# A nanobody against an archaeal phenylacetic acid degradation protein

The target, phenylacetic acid degradation protein: MTEDTAFHPTFPGFGRMVGLRPVEYGDGECTVEVEVKEAHLNAGGVAHGGLHATLLDTALGGALLSLVRPEEWCATAEIVVSYIRPSTEGMTLTANGKVVKRGKSIAHMEGEIRDSEGRLIATAKGTWAIWKVD

The starting nanobody (both chains are numbered sequentially): QVQLVESGGGLVQAGGTLKLSCAASGSLPHITLFAWYRQAPGKQRELVASIKAGFFIKYADSVKGRFTISKDNAENTLYLRMNSLKPEDTAVYYCKAQDPRYRNGPAYWGQGTQVTVSS

Predicted starting complex, target first:
């Protein structure tokens, strides 16, 4: 964790509802976790793919937010998730996102989710739009 | 419209602590960028600390480790706790709230509160 970045102790909105736990962000990287709970499961009894997508979207976005200037904002333009292994109740999922390349108005991102044993759960690639807020 | 009112400024000795508050009122549904800026005499306004998307915090290098930004969503109040104050921290401190969704989205500023740190 760099000394110039931190997380607010209260996760707002959807992240709070899903139960995301921040770990660290800075230097073009971001790490976020979640514990899989019953509310995250699909009808087949494994975590809904939306959980992984939410976790990765947050980690990739946080990675870019660590690099943007105070007057810059960003938003997801595209995220593509590949689901490698199912996740079951009680697992802790850790997403690591990183900026691959930051252009003027577009950034390219990649990330992955691993469980507590280091097994690969999911991967992502994404594109974020960047703009200045005046 | 959003209205911002700062308070908590004053005169303090070097090494001291102050806590600034910025009470926000009005229509806030898309205001997700909150920040403290400061402007010392003869200098340009500079970022001190920000919260983006209600969660991601960043500090200017000059204040990291000494200042803490936070926001109380129930009270719609932004805070800046300033520890280990130095004479170089003397400035008018402004809070900012902004809807970041659009390039021309509205930004709101408070009137500022003076912080003076004596040696």
């Amino acid at each position: 964790m760099t000394e110039d970045t931190a997380f607010h102790p209260t996760f707002p909105g959807f992240g709070r509802m899903v139960g995301l736990r921040p770990v660290e962000y800075g230097d073009g990287e971001c790490t976020v976790e979640v514990e899989v709970k019953e509310a995250h499961l699909n009808a087949g009894g494994v975590a809904h793919g939306g959980l992984h997508a939410t976790l990765l979207d947050t980690a990739l976005g946080g990675a870019l937010l660590s690099l943007v200037r105070p007057e810059e904002w960003c938003a997801t333009a595209e995220i593509v998730v590949s689901y490698i292994r199912p996740s079951t109740e009680g697992m802790t999922l850790t997403a690591n996102g990183k900026v691959v390349k930051r252009g003027k108005s577009i950034a390219h991102m990649e990330g992955e989710i691993r469980d507590s044993e280091g097994r690969l759960i999911a991967t992502a690639k994404g594109t974020w739009a960047i703009w200045k807020v005046d | 419209q959003v209205q911002l009112v700062e308070s908590g400024g004053g005169l303090v000795q070097a090494g001291g602590t102050l806590k600034l508050s910025c009470a926000a009122s009005g229509s806030l549904p898309h205001i997700t960028l909150f920040a403290w800026y400061r402007q010392a005499p003869g200098k340009q306004r500079e970022l001190v600390a920000s919260i983006k998307a209600g969660f991601f915090i960043k500090y200017a290098d000059s204040v990291k480790g000494r200042f803490t930004i936070s926001k109380d969503n129930a009270e719609n109040t932004l805070y800046l706790r300033m520890n280990s104050l130095k004479p170089e921290d003397t400035a008018v401190y402004y809070c900012k709230a902004q809807d970041p969704r659009y390039r021309n989205g509205p930004a709101y500023w408070g009137q500022g509160t003076q912080v003076t740190v004596s040696s």

Every structure and binding outcome here was predicted from a model of the interface, and none was measured.

## CDR2 and the base of CDR3

The first variant carried Phe55Trp in the nanobody's CDR2. Phe55 lay against the target's Phe7, His8, Thr10, Phe11, Pro12 and Pro22, and shared a backbone hydrogen bond with His8. With Phe55Trp in place, the target was predicted to be engaged far less well than by the starting design, which remained the template for further substitutions. No reliable binding pose emerged. The larger indole may not have fitted a site that already surrounded the phenyl ring closely.

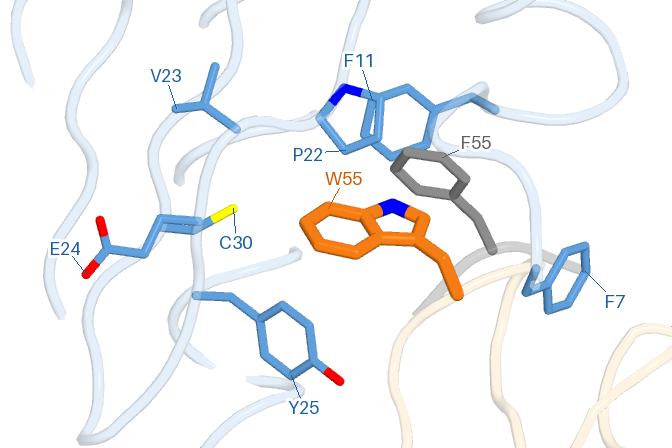
Phe55Trp near the target's Phe7, Phe11, Pro22 and Tyr25, with the old side chain gray, the new one orange and target residues blue. Dashes in these pictures mark polar contacts in a single prediction; the description keeps to bonds found in a majority of the models.

Ala53Gly removed a CDR2 methyl group that rested on the target's Trp73. The substitution greatly weakened predicted binding and was dropped. Again, the complex could not be modelled with confidence. Glycine both gives up a nonpolar contact and makes the backbone more flexible, and either could have unsettled the loop.

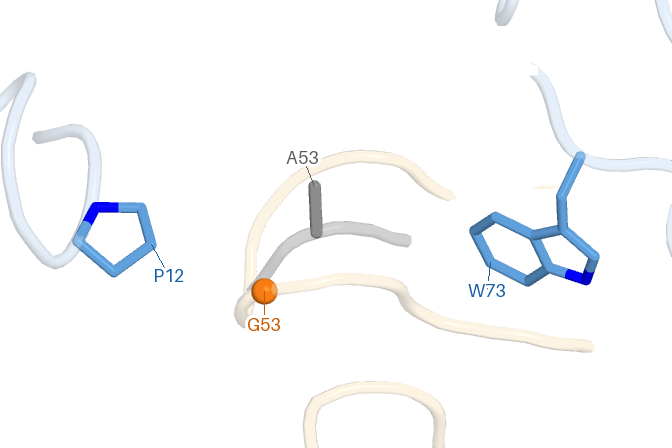
Ala53Gly beside the target's Pro12 and Trp73.

Lys96Gly altered the base of CDR3, where the lysine only grazed the target's Asp134. With it, the binder was expected to bind much less tightly, and the template was unchanged. The variant had no dependable pose. So faint a contact does not explain the loss, though Lys96 may have supported CDR3 or offered a favorable charge near the aspartate.

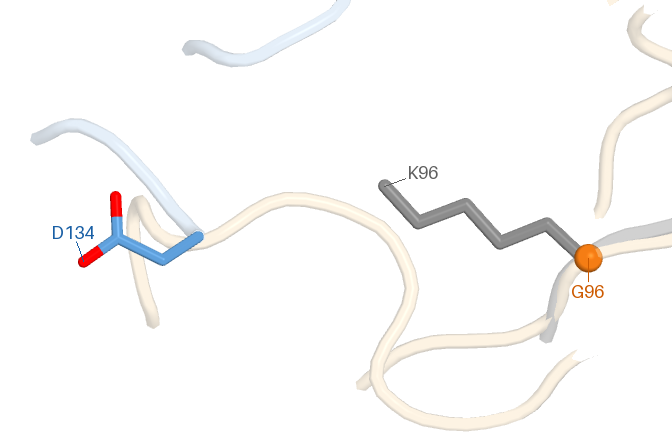
Lys96Gly, laid onto the earlier design's pose, near the target's Asp134.

## Around the target's Trp73 and Trp131

Pro100Met replaced a CDR3 proline that leaned on the target's Trp73 and hydrogen-bonded through its backbone to Trp131. The change helped predicted binding greatly, and this variant became the template. Met100 kept both contacts and also reached the target's Glu71, Glu72 and Val133. Elsewhere, the binder's Thr32 settled against Trp73, and its Arg103 gained a backbone hydrogen bond with Asp134. The long, flexible side chain probably covered surface that proline could not reach, while removing the ring may have let CDR3 adjust.

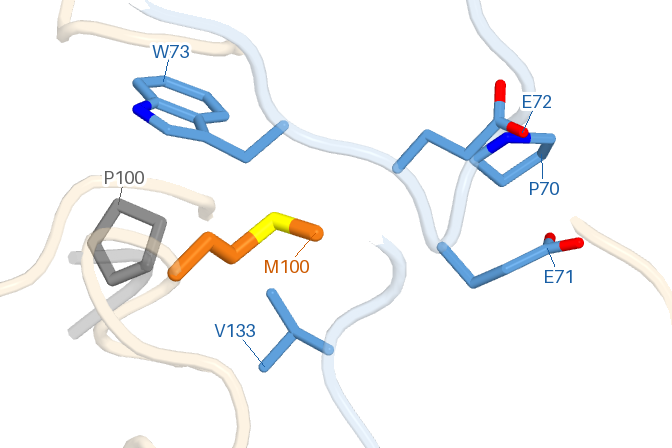
Pro100Met among the target's Pro70, Glu71, Glu72, Trp73 and Val133.

Ala53Gly was then tried on the Met100 template, where the alanine still touched the target's Trp73. The model had the target engaged less well than by the template, so alanine stayed. Gly53 merely brushed the target's Pro12 and Trp73. The binder's Ile57 also lost its packing and backbone hydrogen bond with Ala6, and its Tyr59 lost the backbone bond with Asp4. These more distant losses suggest that the alanine helped hold CDR2 in position.

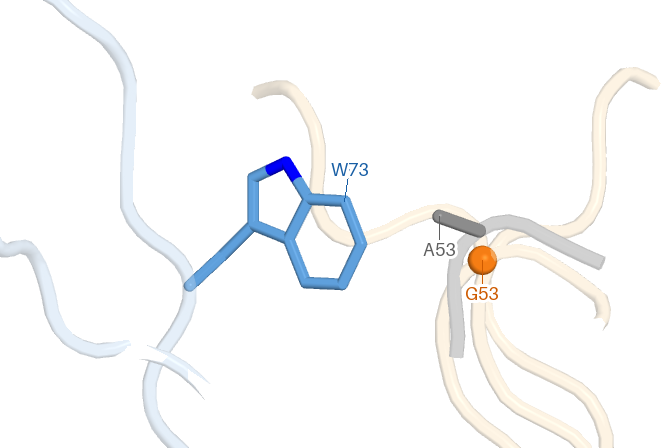
Ala53Gly next to the target's Trp73.

Tyr102Thr shortened a CDR3 residue that made only glancing contact with the target's Trp131 and Val133. It had essentially no effect on predicted binding and was not kept. Thr102 touched the same pair just as lightly, so the aromatic ring had probably contributed little.

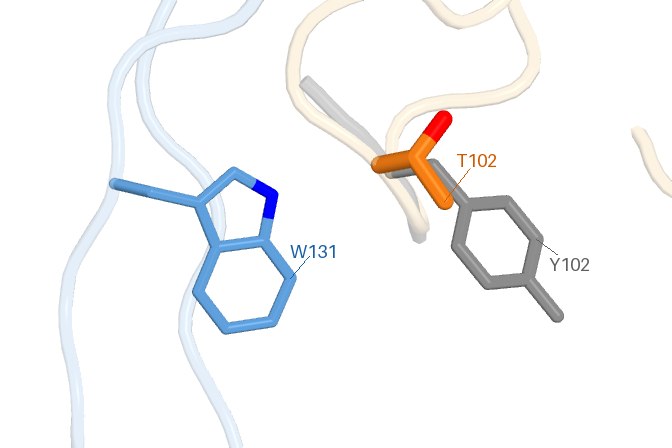
Tyr102Thr near the target's Trp131.

## CDR2 hydrogen bonds and the CDR3 rim

Lys58Glu reversed the charge of a CDR2 side chain that hydrogen-bonded to the backbone of the target's Ser66. With glutamate there, the binder was expected to bind less tightly, and lysine was retained. Glu58 found no lasting contact. The binder's Lys52 lost its bond to the Glu72 backbone, and its Phe55 lost both packing and hydrogen bonding with His8, though it gained contact with Tyr25. Lysine can donate a hydrogen bond to a backbone carbonyl and a carboxylate cannot, which likely explains the cost.

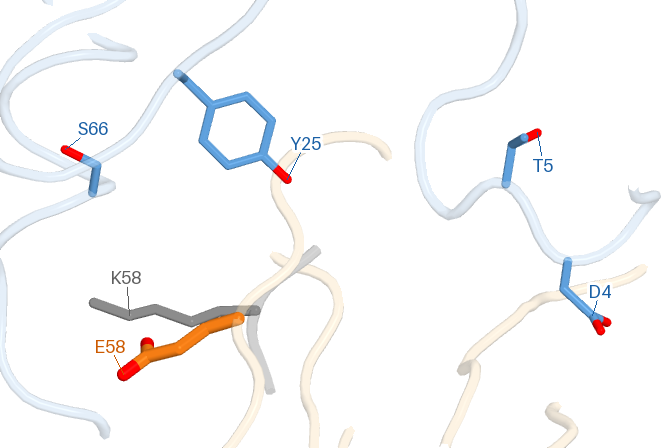
Lys58Glu with the target's Asp4, Thr5, Tyr25 and Ser66.

Tyr102Arg put a positive charge where the binder's tyrosine skimmed the target's Trp131 and Val133. The change was roughly neutral for predicted binding, and the template stood. Arg102 was equally peripheral and apparently found no partner for its charge.

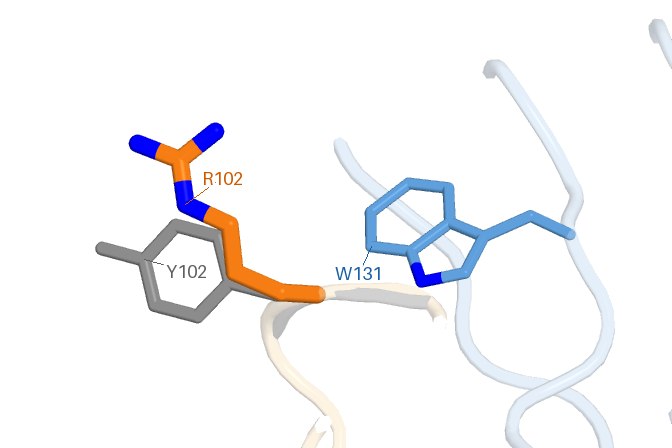
Tyr102Arg near the target's Trp131.

Phe55Ser exchanged the CDR2 ring lying among the target's Phe7, His8, Thr10, Phe11, Pro12 and Pro22 for a small hydroxyl side chain. With it in place, the target was predicted to be engaged better than by the template, and it was carried forward alongside Met100. Ser55 still touched Phe7 and Phe11, kept the backbone bond with His8 and added a hydrogen bond to the Thr10 backbone. The binder's Phe56 now reached Phe11, although its Ile57 left Phe7 and its Lys71 lost a bond with His8. A well-placed hydrogen bond and a closer fit for the neighboring ring seem to have outweighed the lost packing.

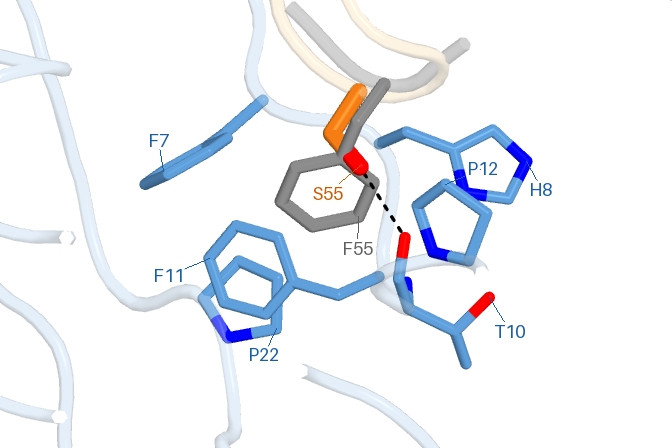
Phe55Ser among the target's Phe7, His8, Thr10, Phe11, Pro12 and Pro22.

Ser55Asn enlarged this serine, which touched the target's Phe7 and Phe11 and bonded to the His8 and Thr10 backbones. The substitution weakened predicted binding and was set aside. Asn55 kept the His8 bond and added packing against His8 and Pro12, but the Thr10 bond disappeared. Polarity alone was evidently not enough, probably because the amide could not match the hydroxyl's geometry.

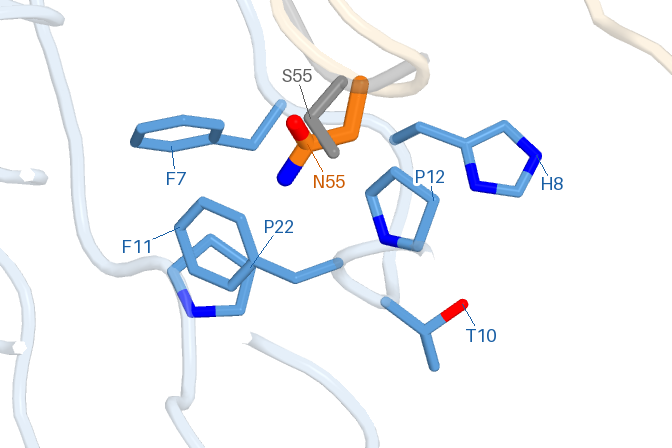
Ser55Asn among the target's Phe7, His8, Thr10, Phe11, Pro12 and Pro22.

Tyr102Asp introduced a negative charge at the CDR3 position that grazed the target's Trp131 and Val133. The binder was expected to bind about as tightly as before, so the template kept its tyrosine. Asp102 made the same faint contacts. Tolerance of threonine, arginine and aspartate suggests that this side chain faced mostly solvent.

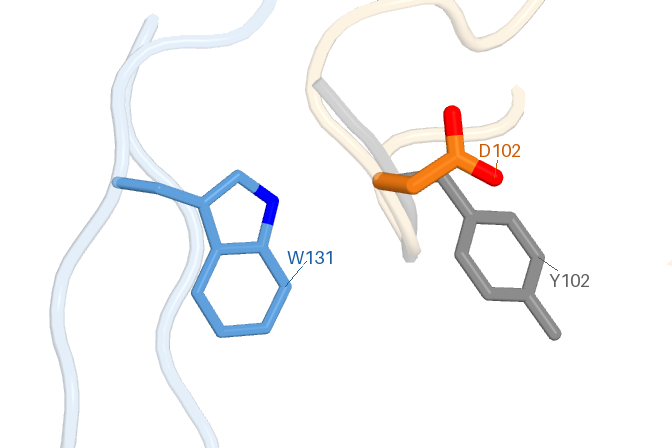
Tyr102Asp near the target's Trp131.

## The target's aromatic patches

Phe56Lys replaced a CDR2 ring nestled against the target's Phe7, Phe11 and Tyr25 and the helical residues Gly62 and Leu65. The change hurt predicted binding severely and was discarded. The model could not place this variant with confidence. Lysine presumably lost the ring's broad packing while bringing a charge into a largely hydrophobic pocket.

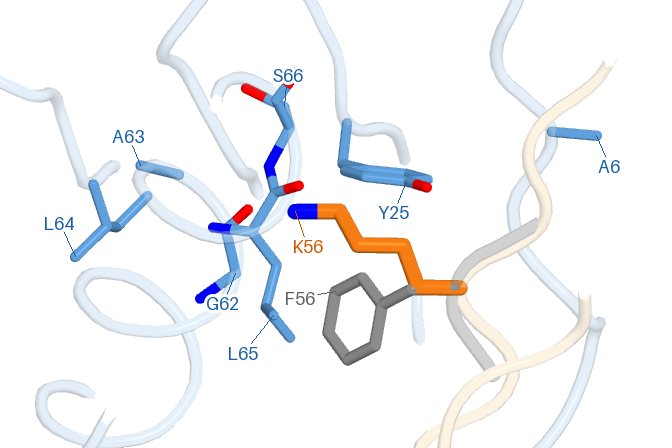
Phe56Lys, laid onto the earlier design's pose, near the target's Ala6, Tyr25, Gly62 and Leu65.

Ile57Met changed the next CDR2 residue, which lay against the target's Ala6 and His8 and used its backbone to bond with Ala6 and Tyr25. With methionine in place, the target was predicted to be engaged about as well as by the template, which was retained. Met57 preserved all these contacts and added Phe7. The backbone bonds, available to either residue, probably mattered more than the side chain's exact shape.

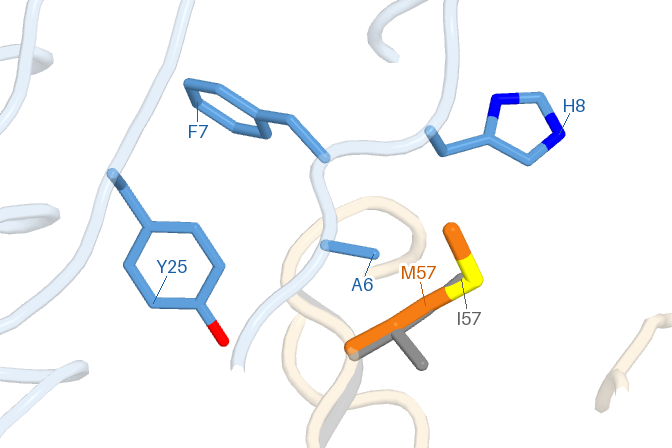
Ile57Met with the target's Ala6, Phe7, His8 and Tyr25.

Thr32Tyr placed a large ring in CDR1, where threonine rested on the target's Trp73. It sharply weakened predicted binding and was not adopted. Tyr32 still met Trp73, and the only contact lost was between the binder's Ser55 and the target's Phe7. The contacts do not account for so large a drop, although crowding around Trp73 is one possibility.

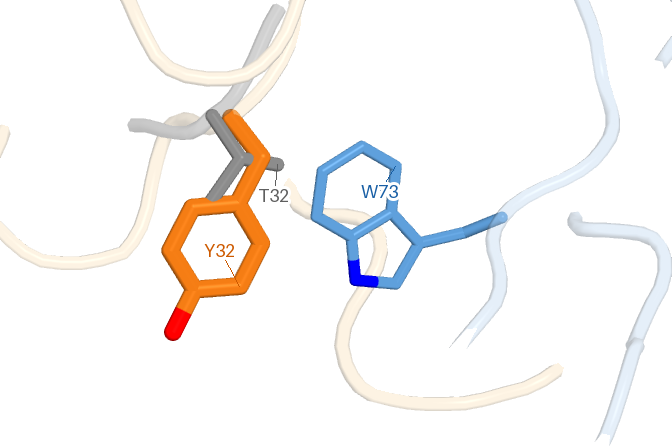
Thr32Tyr beside the target's Trp73.

Arg101Lys swapped one positive CDR3 residue for another, at a position that only lightly touched the target's Trp73 and Trp131. The binder was expected to bind about as tightly with lysine, and arginine stayed. Lys101 made a backbone hydrogen bond to Trp131, while the binder's Gln98 lost contact with Val133. These small shifts may have offset each other.

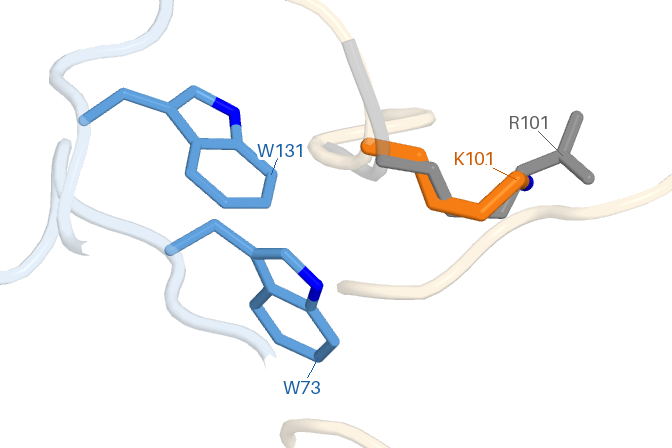
Arg101Lys near the target's Trp73 and Trp131.

Ser55Lys put a long, charged side chain where the binder's serine touched the target's Phe7 and Phe11 and bonded to His8 and Thr10. The change hurt predicted binding greatly, so serine remained. Lys55 held the His8 backbone bond and the Phe11 contact but lost Phe7 and the Thr10 bond. The binder's Phe56 also left Phe11, and its Lys52 left Pro70. Contacts gained by the binder's Ile57, Tyr59 and Lys71, with Phe7, Asp4 and His8 respectively, did not compensate. A site that accepted phenylalanine and preferred serine was probably a poor home for a charge.

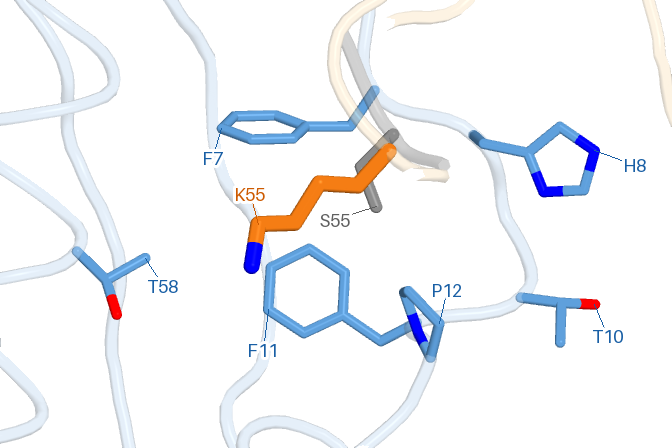
Ser55Lys among the target's Phe7, His8, Thr10, Phe11 and Pro12.

Ala53Lys lengthened the small CDR2 side chain that sat on the target's Trp73. With it in place, the target was predicted to be engaged less well than by the template, and it was not kept. Lys53 touched both Trp73 and the target's Leu65, while the binder's Lys64 lost contact with Glu3. Taken with the glycine variants, this suggests that a methyl group suited the nonpolar spot better than either no side chain or a long, charged one.

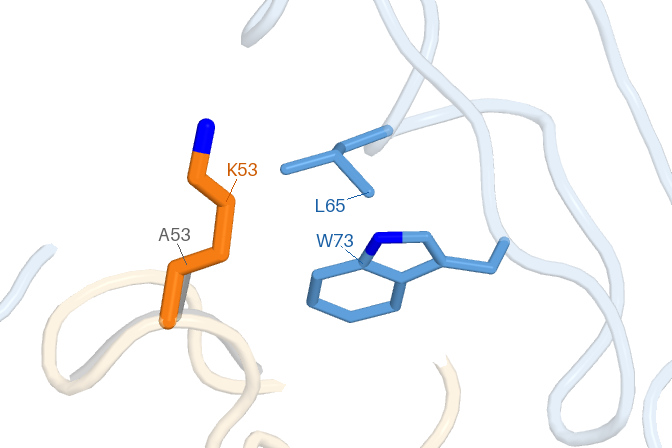
Ala53Lys with the target's Leu65 and Trp73.

## What the target wants from a binder

The best design combined Pro100Met and Phe55Ser. It had a confidently modelled interface and was predicted to bind far better than the starting nanobody.

Its sequence: QVQLVESGGGLVQAGGTLKLSCAASGSLPHITLFAWYRQAPGKQRELVASIKAGSFIKYADSVKGRFTISKDNAENTLYLRMNSLKPEDTAVYYCKAQDMRYRNGPAYWGQGTQVTVSS

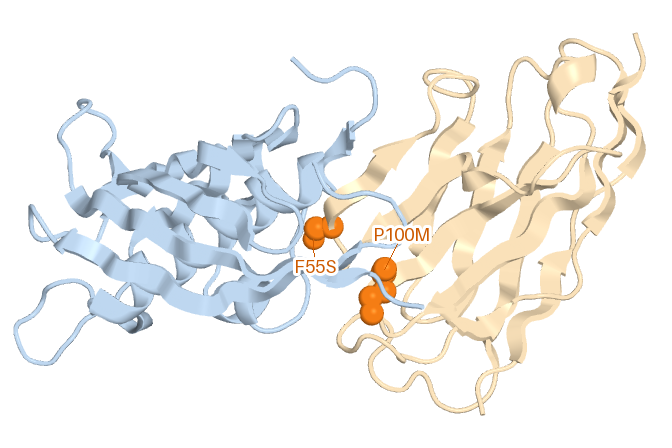
The whole final complex, with the target pale blue, the binder pale orange and the side chains that differ from the start shown as orange spheres.

The predictions favor a binder that covers two aromatic patches. At the target's Phe7, Phe11 and Tyr25, they favor a hydrophobic ring at binder position 56, beside a serine at 55 that can bond to the Thr10 backbone. Around the target's Trp73, they favor a long, flexible, nonpolar methionine at binder position 100, with compact alanine at 53 and threonine at 32.

Hydrogen bonds to the target's backbone support this packing. In the final model, the binder's Lys52 bonded to Arg69, Pro70 and Glu72, and its Lys58 to Leu65, Ser66 and Val68, which argues for positively charged donors there, although only position 58 was varied. Binder positions 55, 57 and 59 paired their backbones with the target's His8, Ala6 and Asp4. Position 57 accepted methionine, 101 accepted lysine, and 102 was indifferent to every replacement tried.

The predictions disfavor glycine at binder positions 53 and 96, lysine at 53, 55 and 56, glutamate at 58, asparagine in place of Ser55, and the bulk of tryptophan at 55 or tyrosine at 32. Throughout, touching more target residues was a poor guide on its own, and the fit of each side chain to its site seemed to matter more.